Q: How does a small protein grip a surface that mixes aromatic and aliphatic side chains with charges of both signs? That is the problem at this site on a DUF2442 domain containing protein from Laribacter, and the starting point is a 65-residue minibinder.

Target: MEHRPADTPAADLHFVSLGFDATHLTARLSSGKDLRVPLAWFPRLRDATPEQLQQFKLLPREIHWDMLRFDLCLDGLLHLCHNNQAGPH

Starting binder: QKMSAEELVIAVINWAFTMEDDDEDYELTPENLEQIRKEYGDSFVDFVKFIIRYKKERKKKKKKK

In silico complex, binder last:
């Protein structure tokens, strides 16, 4: 690699915070972007209580719900959100 | 059995992101991929292919006891 730009967003990207409402999770990234994802895609999260959802471990590139035995990875969420502009209507 | 594109995506997601590692791999047929493409577009096909590969690689790394 001839150059090492500090502006490779995906390589520097990490989770900053995570929030939920009744239908979606929202992951804030270090870029300032929000990934908004329907909980309906994740039965273990959709069926969890609000209390269980809040008991997550936020790692730089992963979200772990150890009590639910379920992990999400950043690259997976990025792929899932790639077409969120179209929306399901 | 005939699954909708939505059910196929949910099944793959649930298999790929659960911490339980059964020895069985999830397989999507070319017909399943076309159903997903028609309903959700090419990016969702890329998504399901990515998470299938991701899970398989994680299972290989976890096979040490």
């Amino acid at each position: 690699m001839e150059h090492r730009p500090a502006d490779t967003p995906a390589a520097d990207l990490h989770f900053v915070s995570l929030g939920f409402d009744a239908t979606h999770l929202t992951a804030r990234l270090s870029s300032g972007k929000d990934l908004r994802v329907p909980l309906a895609w994740f039965p273990r999260l959709r069926d969890a209580t609000p209390e269980q959802l809040q008991q997550f471990k936020l790692l730089p590139r992963e979200i772990h719900w150890d009590m639910l035995r379920f992990d999400l990875c950043l690259d997976g969420l990025l792929h899932l959100c790639h077409n969120n502009q179209a929306g399901p209507h | 059995q005939k699954m909708s594109a939505e059910e196929l995506v949910i099944a793959v997601i649930n298999w790929a992101f659960t911490m339980e590692d059964d020895d069985e791999d999830y397989e999507l047929t070319p017909e399943n991929l076309e159903q997903i493409r028609k309903e959700y577009g090419d990016s969702f096909v890329d998504f399901v292919k990515f998470i299938i590969r991701y899970k398989k690689e994680r299972k290989k790394k976890k096979k040490k006891k």

A: Every structure and outcome here is a prediction, with no binding measurement behind it. Each trial is compared with the reference, meaning the best design so far.

Q: The first trial puts tyrosine in place of Phe44 and tryptophan in place of Phe47, in the binder's third helix. Phe44 touches target Trp41 and Leu80, and Phe47 target His79 and Leu80. Is the effect enhancing, neutral or detrimental?

A: Detrimental, as predicted. No reliable bound arrangement emerges. The larger, more polar rings may fit poorly around target Leu80, though either could be responsible.

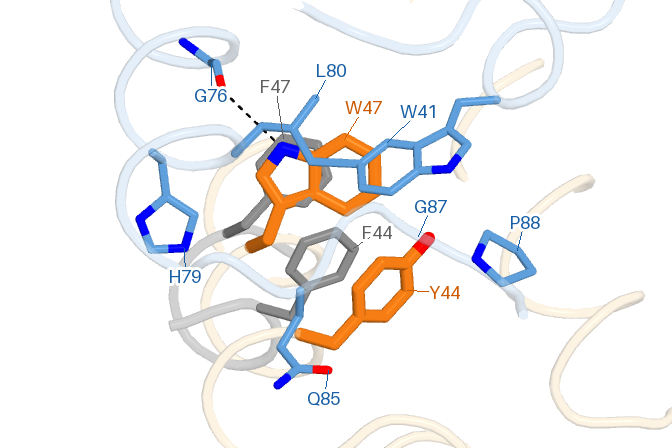
Tyrosine in place of Phe44 and tryptophan in place of Phe47 near target Trp41, His79 and Leu80, with old side chains gray, new ones orange and target residues blue. Only one of the repeated predictions is pictured each time, with dashes for its possible hydrogen bonds; a bond that most other predictions lack is treated as absent in the text.

Q: Binder loop residue Met19 touches target Arg69 and Asp71, with a backbone hydrogen bond to Arg69. With glutamate in place of Met19, is binding tightened or loosened?

A: Seemingly neither, in the model, so the reference stands. Glutamate keeps the backbone bond and touches target Arg69 and Phe70, but sits near the like charges of Asp66 and Asp71. A bond made through the backbone may explain the tolerance.

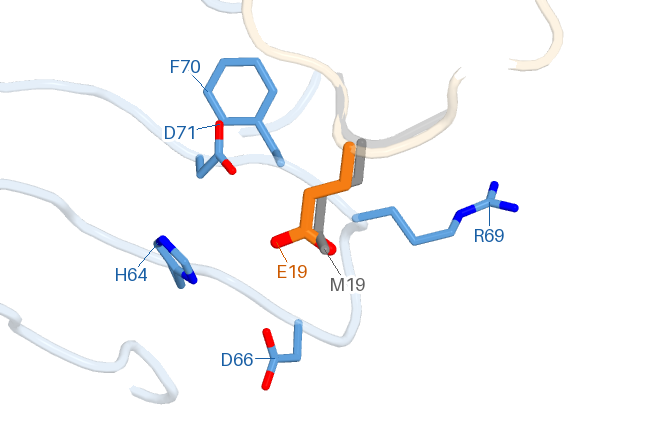
Glutamate in place of Met19, beside target Asp66, Arg69 and Asp71.

Q: Would aspartate in place of Glu6, which grazes target Trp41, plus tyrosine in place of Phe47, against target His79 and Leu80, be a step backward?

A: Yes, predicted binding worsens greatly, and the binder cannot be placed with confidence. An added hydroxyl at 47 may be costly to bury, but its effect isn't isolated.

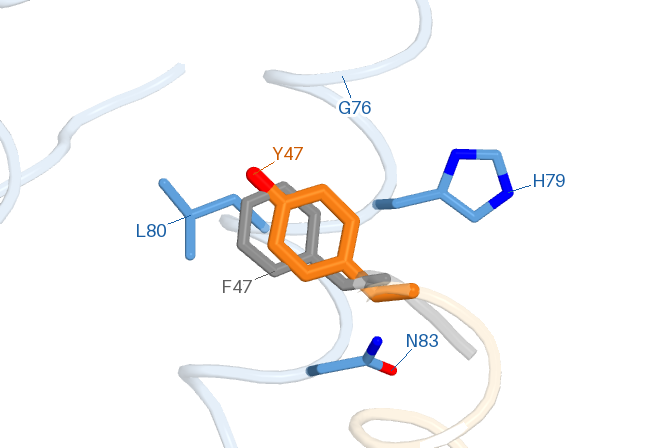
Tyrosine in place of Phe47, near target Gly76, His79 and Leu80.

Q: How would you classify glutamine in place of Glu6, at the edge of target Trp41, with leucine in place of Tyr54, which rests on target Cys73?

A: Neutral for predicted affinity, and neither is kept. Gln6 meets target Pro88, Leu54 only brushes Cys73, and binder Phe44 picks up target Asn84. These contacts may be minor, or their changes may cancel.

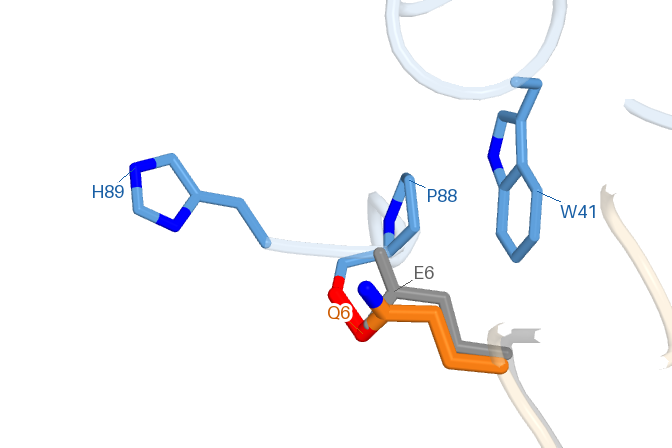
Glutamine in place of Glu6, near target Trp41 and Pro88.

Q: Ile10, in the binder's first helix, lies against target Trp41 and Pro43. Does proline in place of Ile10 tighten or loosen binding?

A: It loosens it sharply, by the look of the prediction, leaving no convincing pose. Proline lacks the backbone hydrogen that a helix needs for bonding, so it probably distorts this stretch.

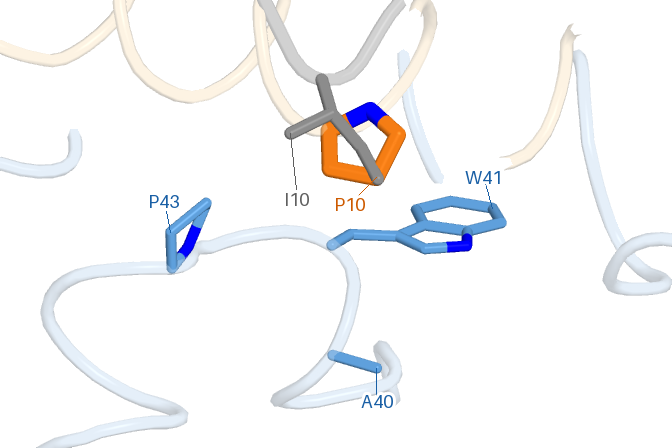
Proline in place of Ile10, beside target Trp41 and Pro43.

Q: Binder Glu20 forms salt bridges with target Arg44 and Arg69, while Phe44 touches target Trp41 and Leu80. Would aspartate in place of Glu20 and methionine in place of Phe44 be a step backward?

A: No, a predicted step forward, and this becomes the reference. Asp20 bridges only to Arg69, and Met44 keeps both neighbors. Flexible methionine may settle against them better than a rigid ring, though this trial alone can't assign credit.

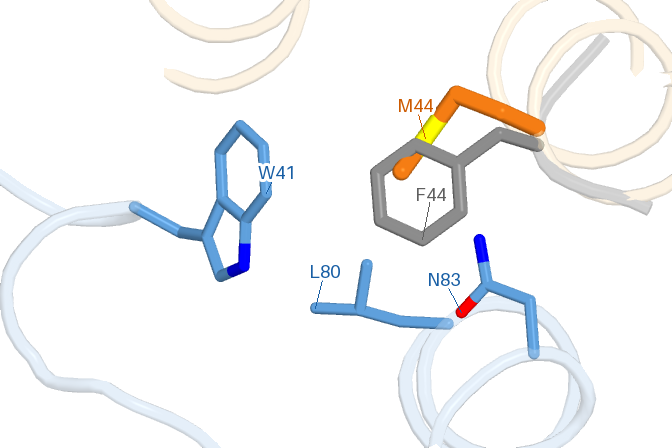
Methionine in place of Phe44, beside target Trp41 and Leu80.

Q: In the binder's third helix, Asp46 skims target His79 and Tyr54 touches target Cys73. What is the effect of valine in place of Asp46 with methionine in place of Tyr54?

A: Detrimental to computed affinity. Both local contacts persist, yet binder Thr18 loses hydrogen bonds to target Arg44 and the Arg69 backbone, and binder Met19 leaves target Phe70. Why the loop responds is unclear.

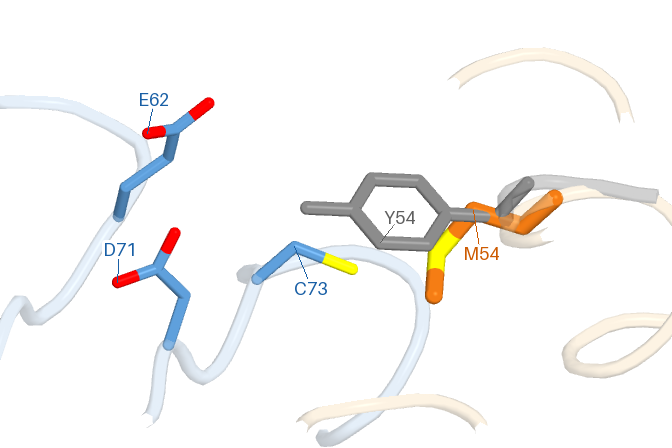
Methionine in place of Tyr54, near target Cys73.

Q: Binder Ile13 nestles against target Trp41 and Phe42. With threonine in place of Ile13, is binding tightened or loosened?

A: Greatly loosened, in the prediction, with no dependable docking. A smaller, polar side chain probably covers those two aromatic rings poorly.

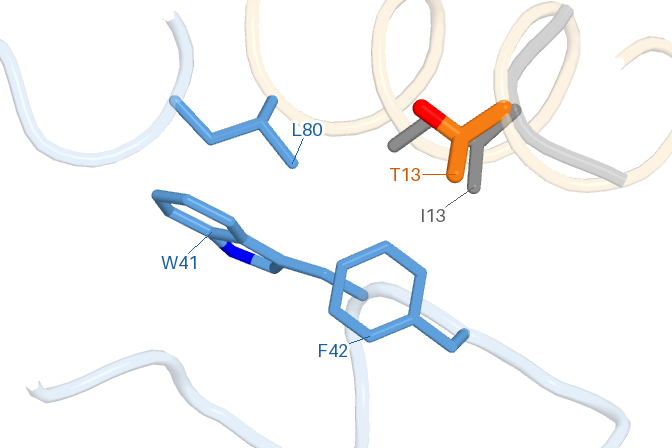
Threonine in place of Ile13, beside target Trp41 and Phe42.

Q: Binder Asp20 pairs with target Arg69, and Phe47 now covers target Gly76, His79 and Leu80. Would tryptophan in place of Asp20 and leucine in place of Phe47 set the binder back?

A: Yes, modelled binding is far worse, and the pose is uncertain. Removing the loop's charge, the helix's flat ring, or both could explain it.

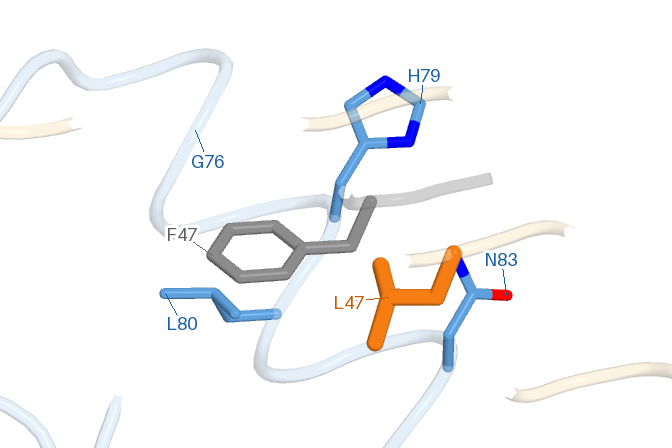
Leucine in place of Phe47, near target Gly76, His79 and Leu80.

Q: Take alanine in place of Glu39, glycine in place of Phe47 and serine in place of Phe50. Glu39, in the second helix, hardly reaches target His89, while the rings together cover target Asp75, Gly76, His79 and Leu80. Enhancing, neutral or detrimental?

A: Strongly detrimental, by prediction, with no trustworthy complex. Stripping away both rings probably removes much of the packing, and glycine may also weaken the helix.

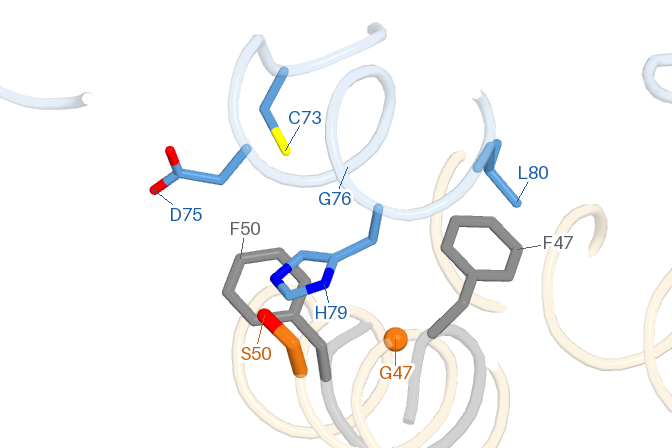
Glycine in place of Phe47 and serine in place of Phe50, near target Asp75, Gly76, His79 and Leu80.

Q: Binder Ile13 touches target Trp41 and Phe42, and Met19 now touches target His64, Asp66 and Arg69 through Asp71. Do glutamine in place of Ile13 and phenylalanine in place of Met19 tighten or loosen binding?

A: They are expected to loosen it severely, and no clear pose remains. As with threonine, polarity at 13 is a plausible cause, though the ring at 19 may contribute.

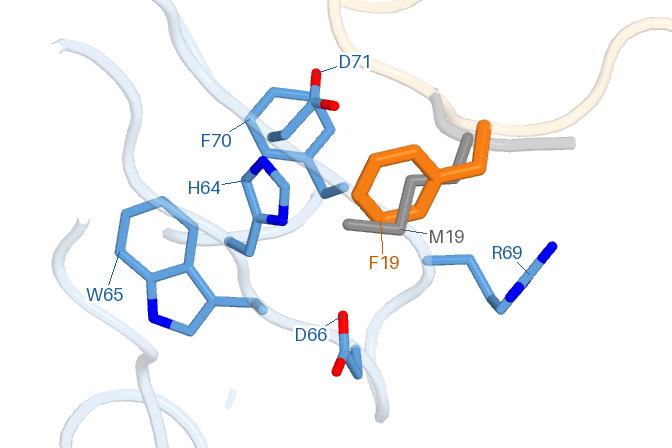
Phenylalanine in place of Met19, overlaid on the reference pose near target His64, Asp66 and Arg69.

Q: Consider isoleucine in place of Val9, aspartate in place of Asn14 and glutamate in place of Met19. Val9 touches target Trp41, Asn14 hydrogen-bonds to target Arg44, and Met19 lies along the target strands around Arg69. A step backward?

A: No, a step forward in predicted binding, and all three enter the reference. Ile9 stays on Trp41, Asp14 forms a salt bridge with Arg44, and Glu19 keeps the backbone bond to Arg69 despite nearby acids. Binder Thr18 gains packing against Arg44 but loses its bond to the Arg69 backbone. Since Glu19 alone is neutral in the starting design, the new charge pair or the bulkier Ile9 seems the likelier cause.

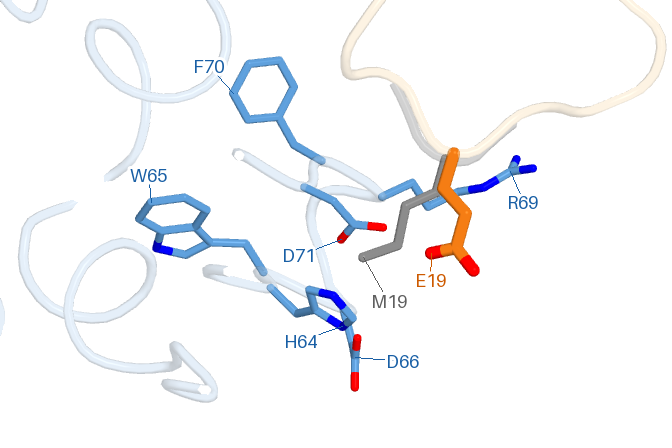
Glutamate in place of Met19, among target Asp66, Arg69 and Asp71.

Q: Binder Glu6 now touches target Pro88. Phe17 lies on target Phe70, Asp71 and Leu72, with a backbone bond to Asp71. How would you classify aspartate in place of Glu6 with arginine in place of Phe17?

A: Highly detrimental, as computed. The binder shifts, with Asp6 forming a salt bridge to target Arg46 and Arg17 one to Asp71, while binder Ile9, Ile10 and Ile13 all lose target Trp41. New charge pairs apparently cannot repay the lost hydrophobic packing.

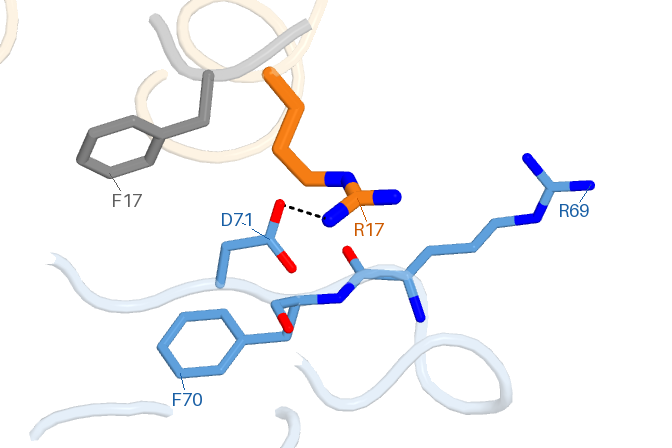
Arginine in place of Phe17 near target Arg69, Phe70 and Asp71, with the old binder overlaid on the new pose.

Q: With glutamate in place of Asp20, the partner of target Arg69, is binding tightened or loosened?

A: Seemingly neither, by prediction, so Asp20 stays. Glu20 bridges to target Arg44 and rests against Arg69, while binder Thr18 loses its packing on Arg44. Either acid appears able to find an arginine.

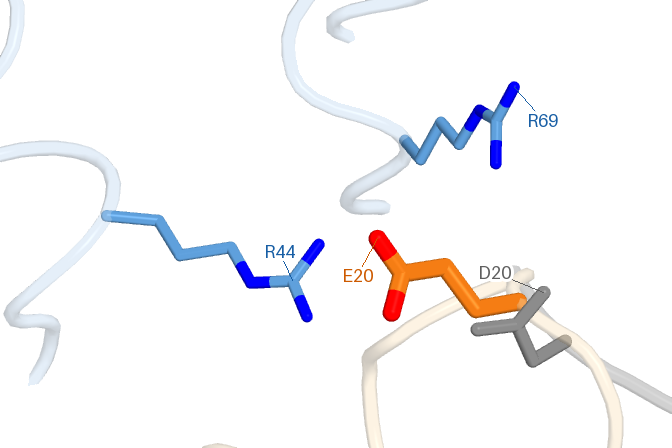
Glutamate in place of Asp20, near target Arg44 and Arg69.

Q: Binder Phe50 covers target Asp75, Gly76 and His79, and Arg58 forms a salt bridge with target Asp71. Would histidine in place of Phe50 and asparagine in place of Arg58 be a step backward?

A: Yes, predicted binding worsens. His50 retains only His79, and Asn58 makes no lasting contact. Either the reduced packing or the missing bridge could account for it.

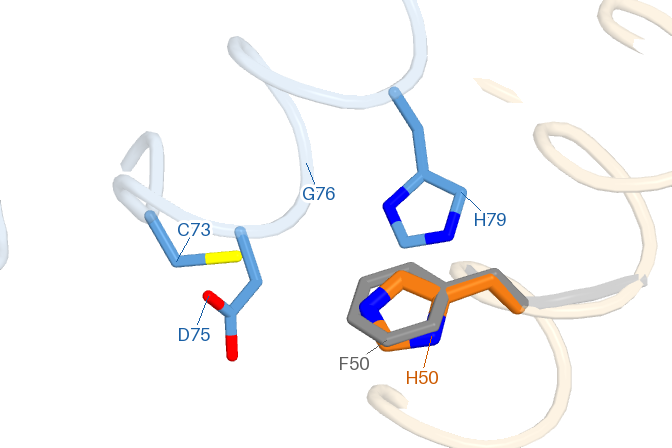
Histidine in place of Phe50, near target Asp75, Gly76 and His79.

Q: Thr18, in the binder's loop, leans on target Arg44 and hydrogen-bonds to it. Is serine in place of Thr18 enhancing, neutral or detrimental?

A: Enhancing, in the model, and serine joins the reference. It keeps the hydrogen bond without the packing. The contacts don't explain the gain, although shedding a methyl group might let the loop settle more easily.

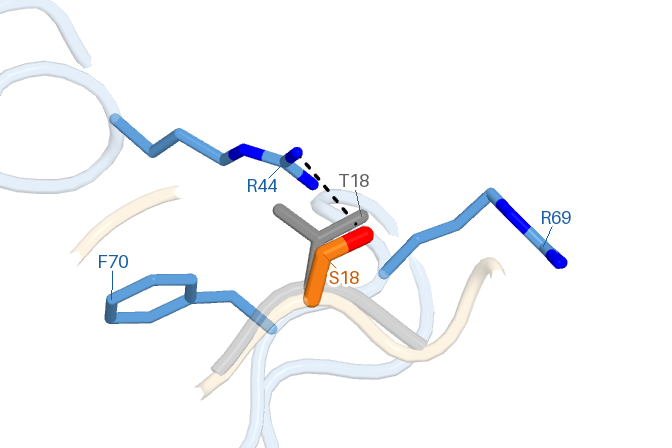
Serine in place of Thr18, near target Arg44, Arg69 and Phe70.

Q: Binder Asp20 still pairs with target Arg69, and binder Lys63 has no consistent partner. With glutamate in place of Asp20 and alanine in place of Lys63, is binding tightened or loosened?

A: Neither, it seems from the prediction, and the reference holds. Glu20 bridges to both target Arg44 and Arg69, while Ala63 makes no steady contact. An extra bridge may add little when water competes for the same charges.

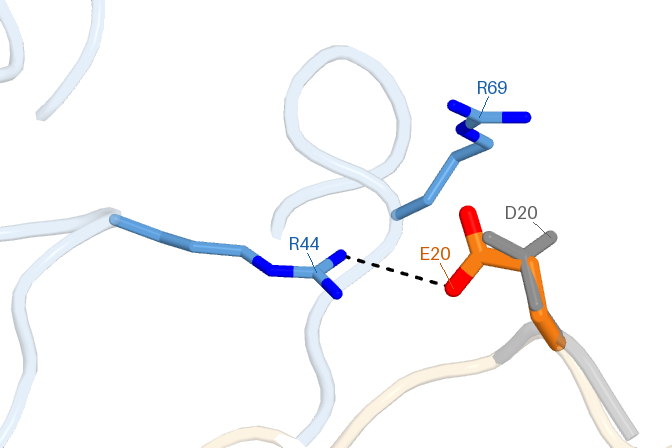
Glutamate in place of Asp20, beside target Arg44 and Arg69.

Q: Which design is best overall?

A: The reference carrying Ile9, Asp14, Ser18, Glu19, Asp20 and Met44. It is predicted to bind far better than the start, with a confidently modelled interface.

Final binder: QKMSAEELIIAVIDWAFSEDDDDEDYELTPENLEQIRKEYGDSMVDFVKFIIRYKKERKKKKKKK

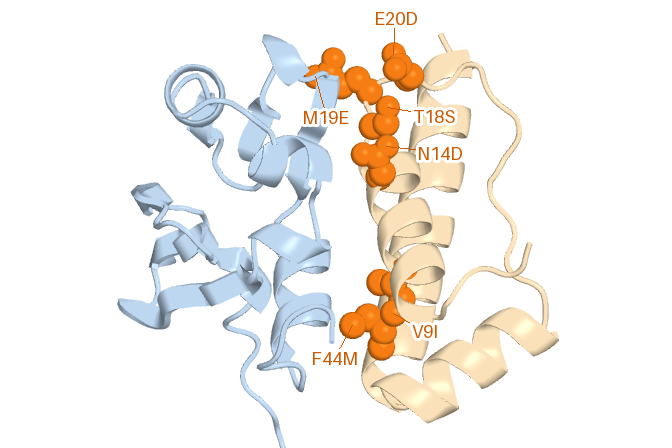
The final complex, with the target pale blue, the binder pale orange and side chains that differ from the start as orange spheres.

Q: What does this target want from a binder?

A: The predictions favor hydrophobic cover for target Trp41 and its neighbors, supplied by binder Ile9, Ile10, Ile13, Tyr40 and Met44. Methionine probably explains the gain it shares with Asp20, since restoring Glu20 changes little in later designs. They also favor keeping binder Phe17 along target Phe70 through Leu72, and binder Phe47 and Phe50 against the target helix bearing Gly76 and His79.

Beside that core, they favor acids and a small hydrogen-bonding side chain facing the target's arginines: binder Asp14 and Ser18 for Arg44, and either acid at 20. Binder position 19 bonds to target Arg69 through its backbone and accepts methionine or glutamate.

They disfavor proline at binder position 10, polar side chains at 13, and trading hydrophobic packing for salt bridges. Every trial that replaces Phe17, Phe47 or Phe50 fares worse, though always with other substitutions present, so the case for each ring remains an inference.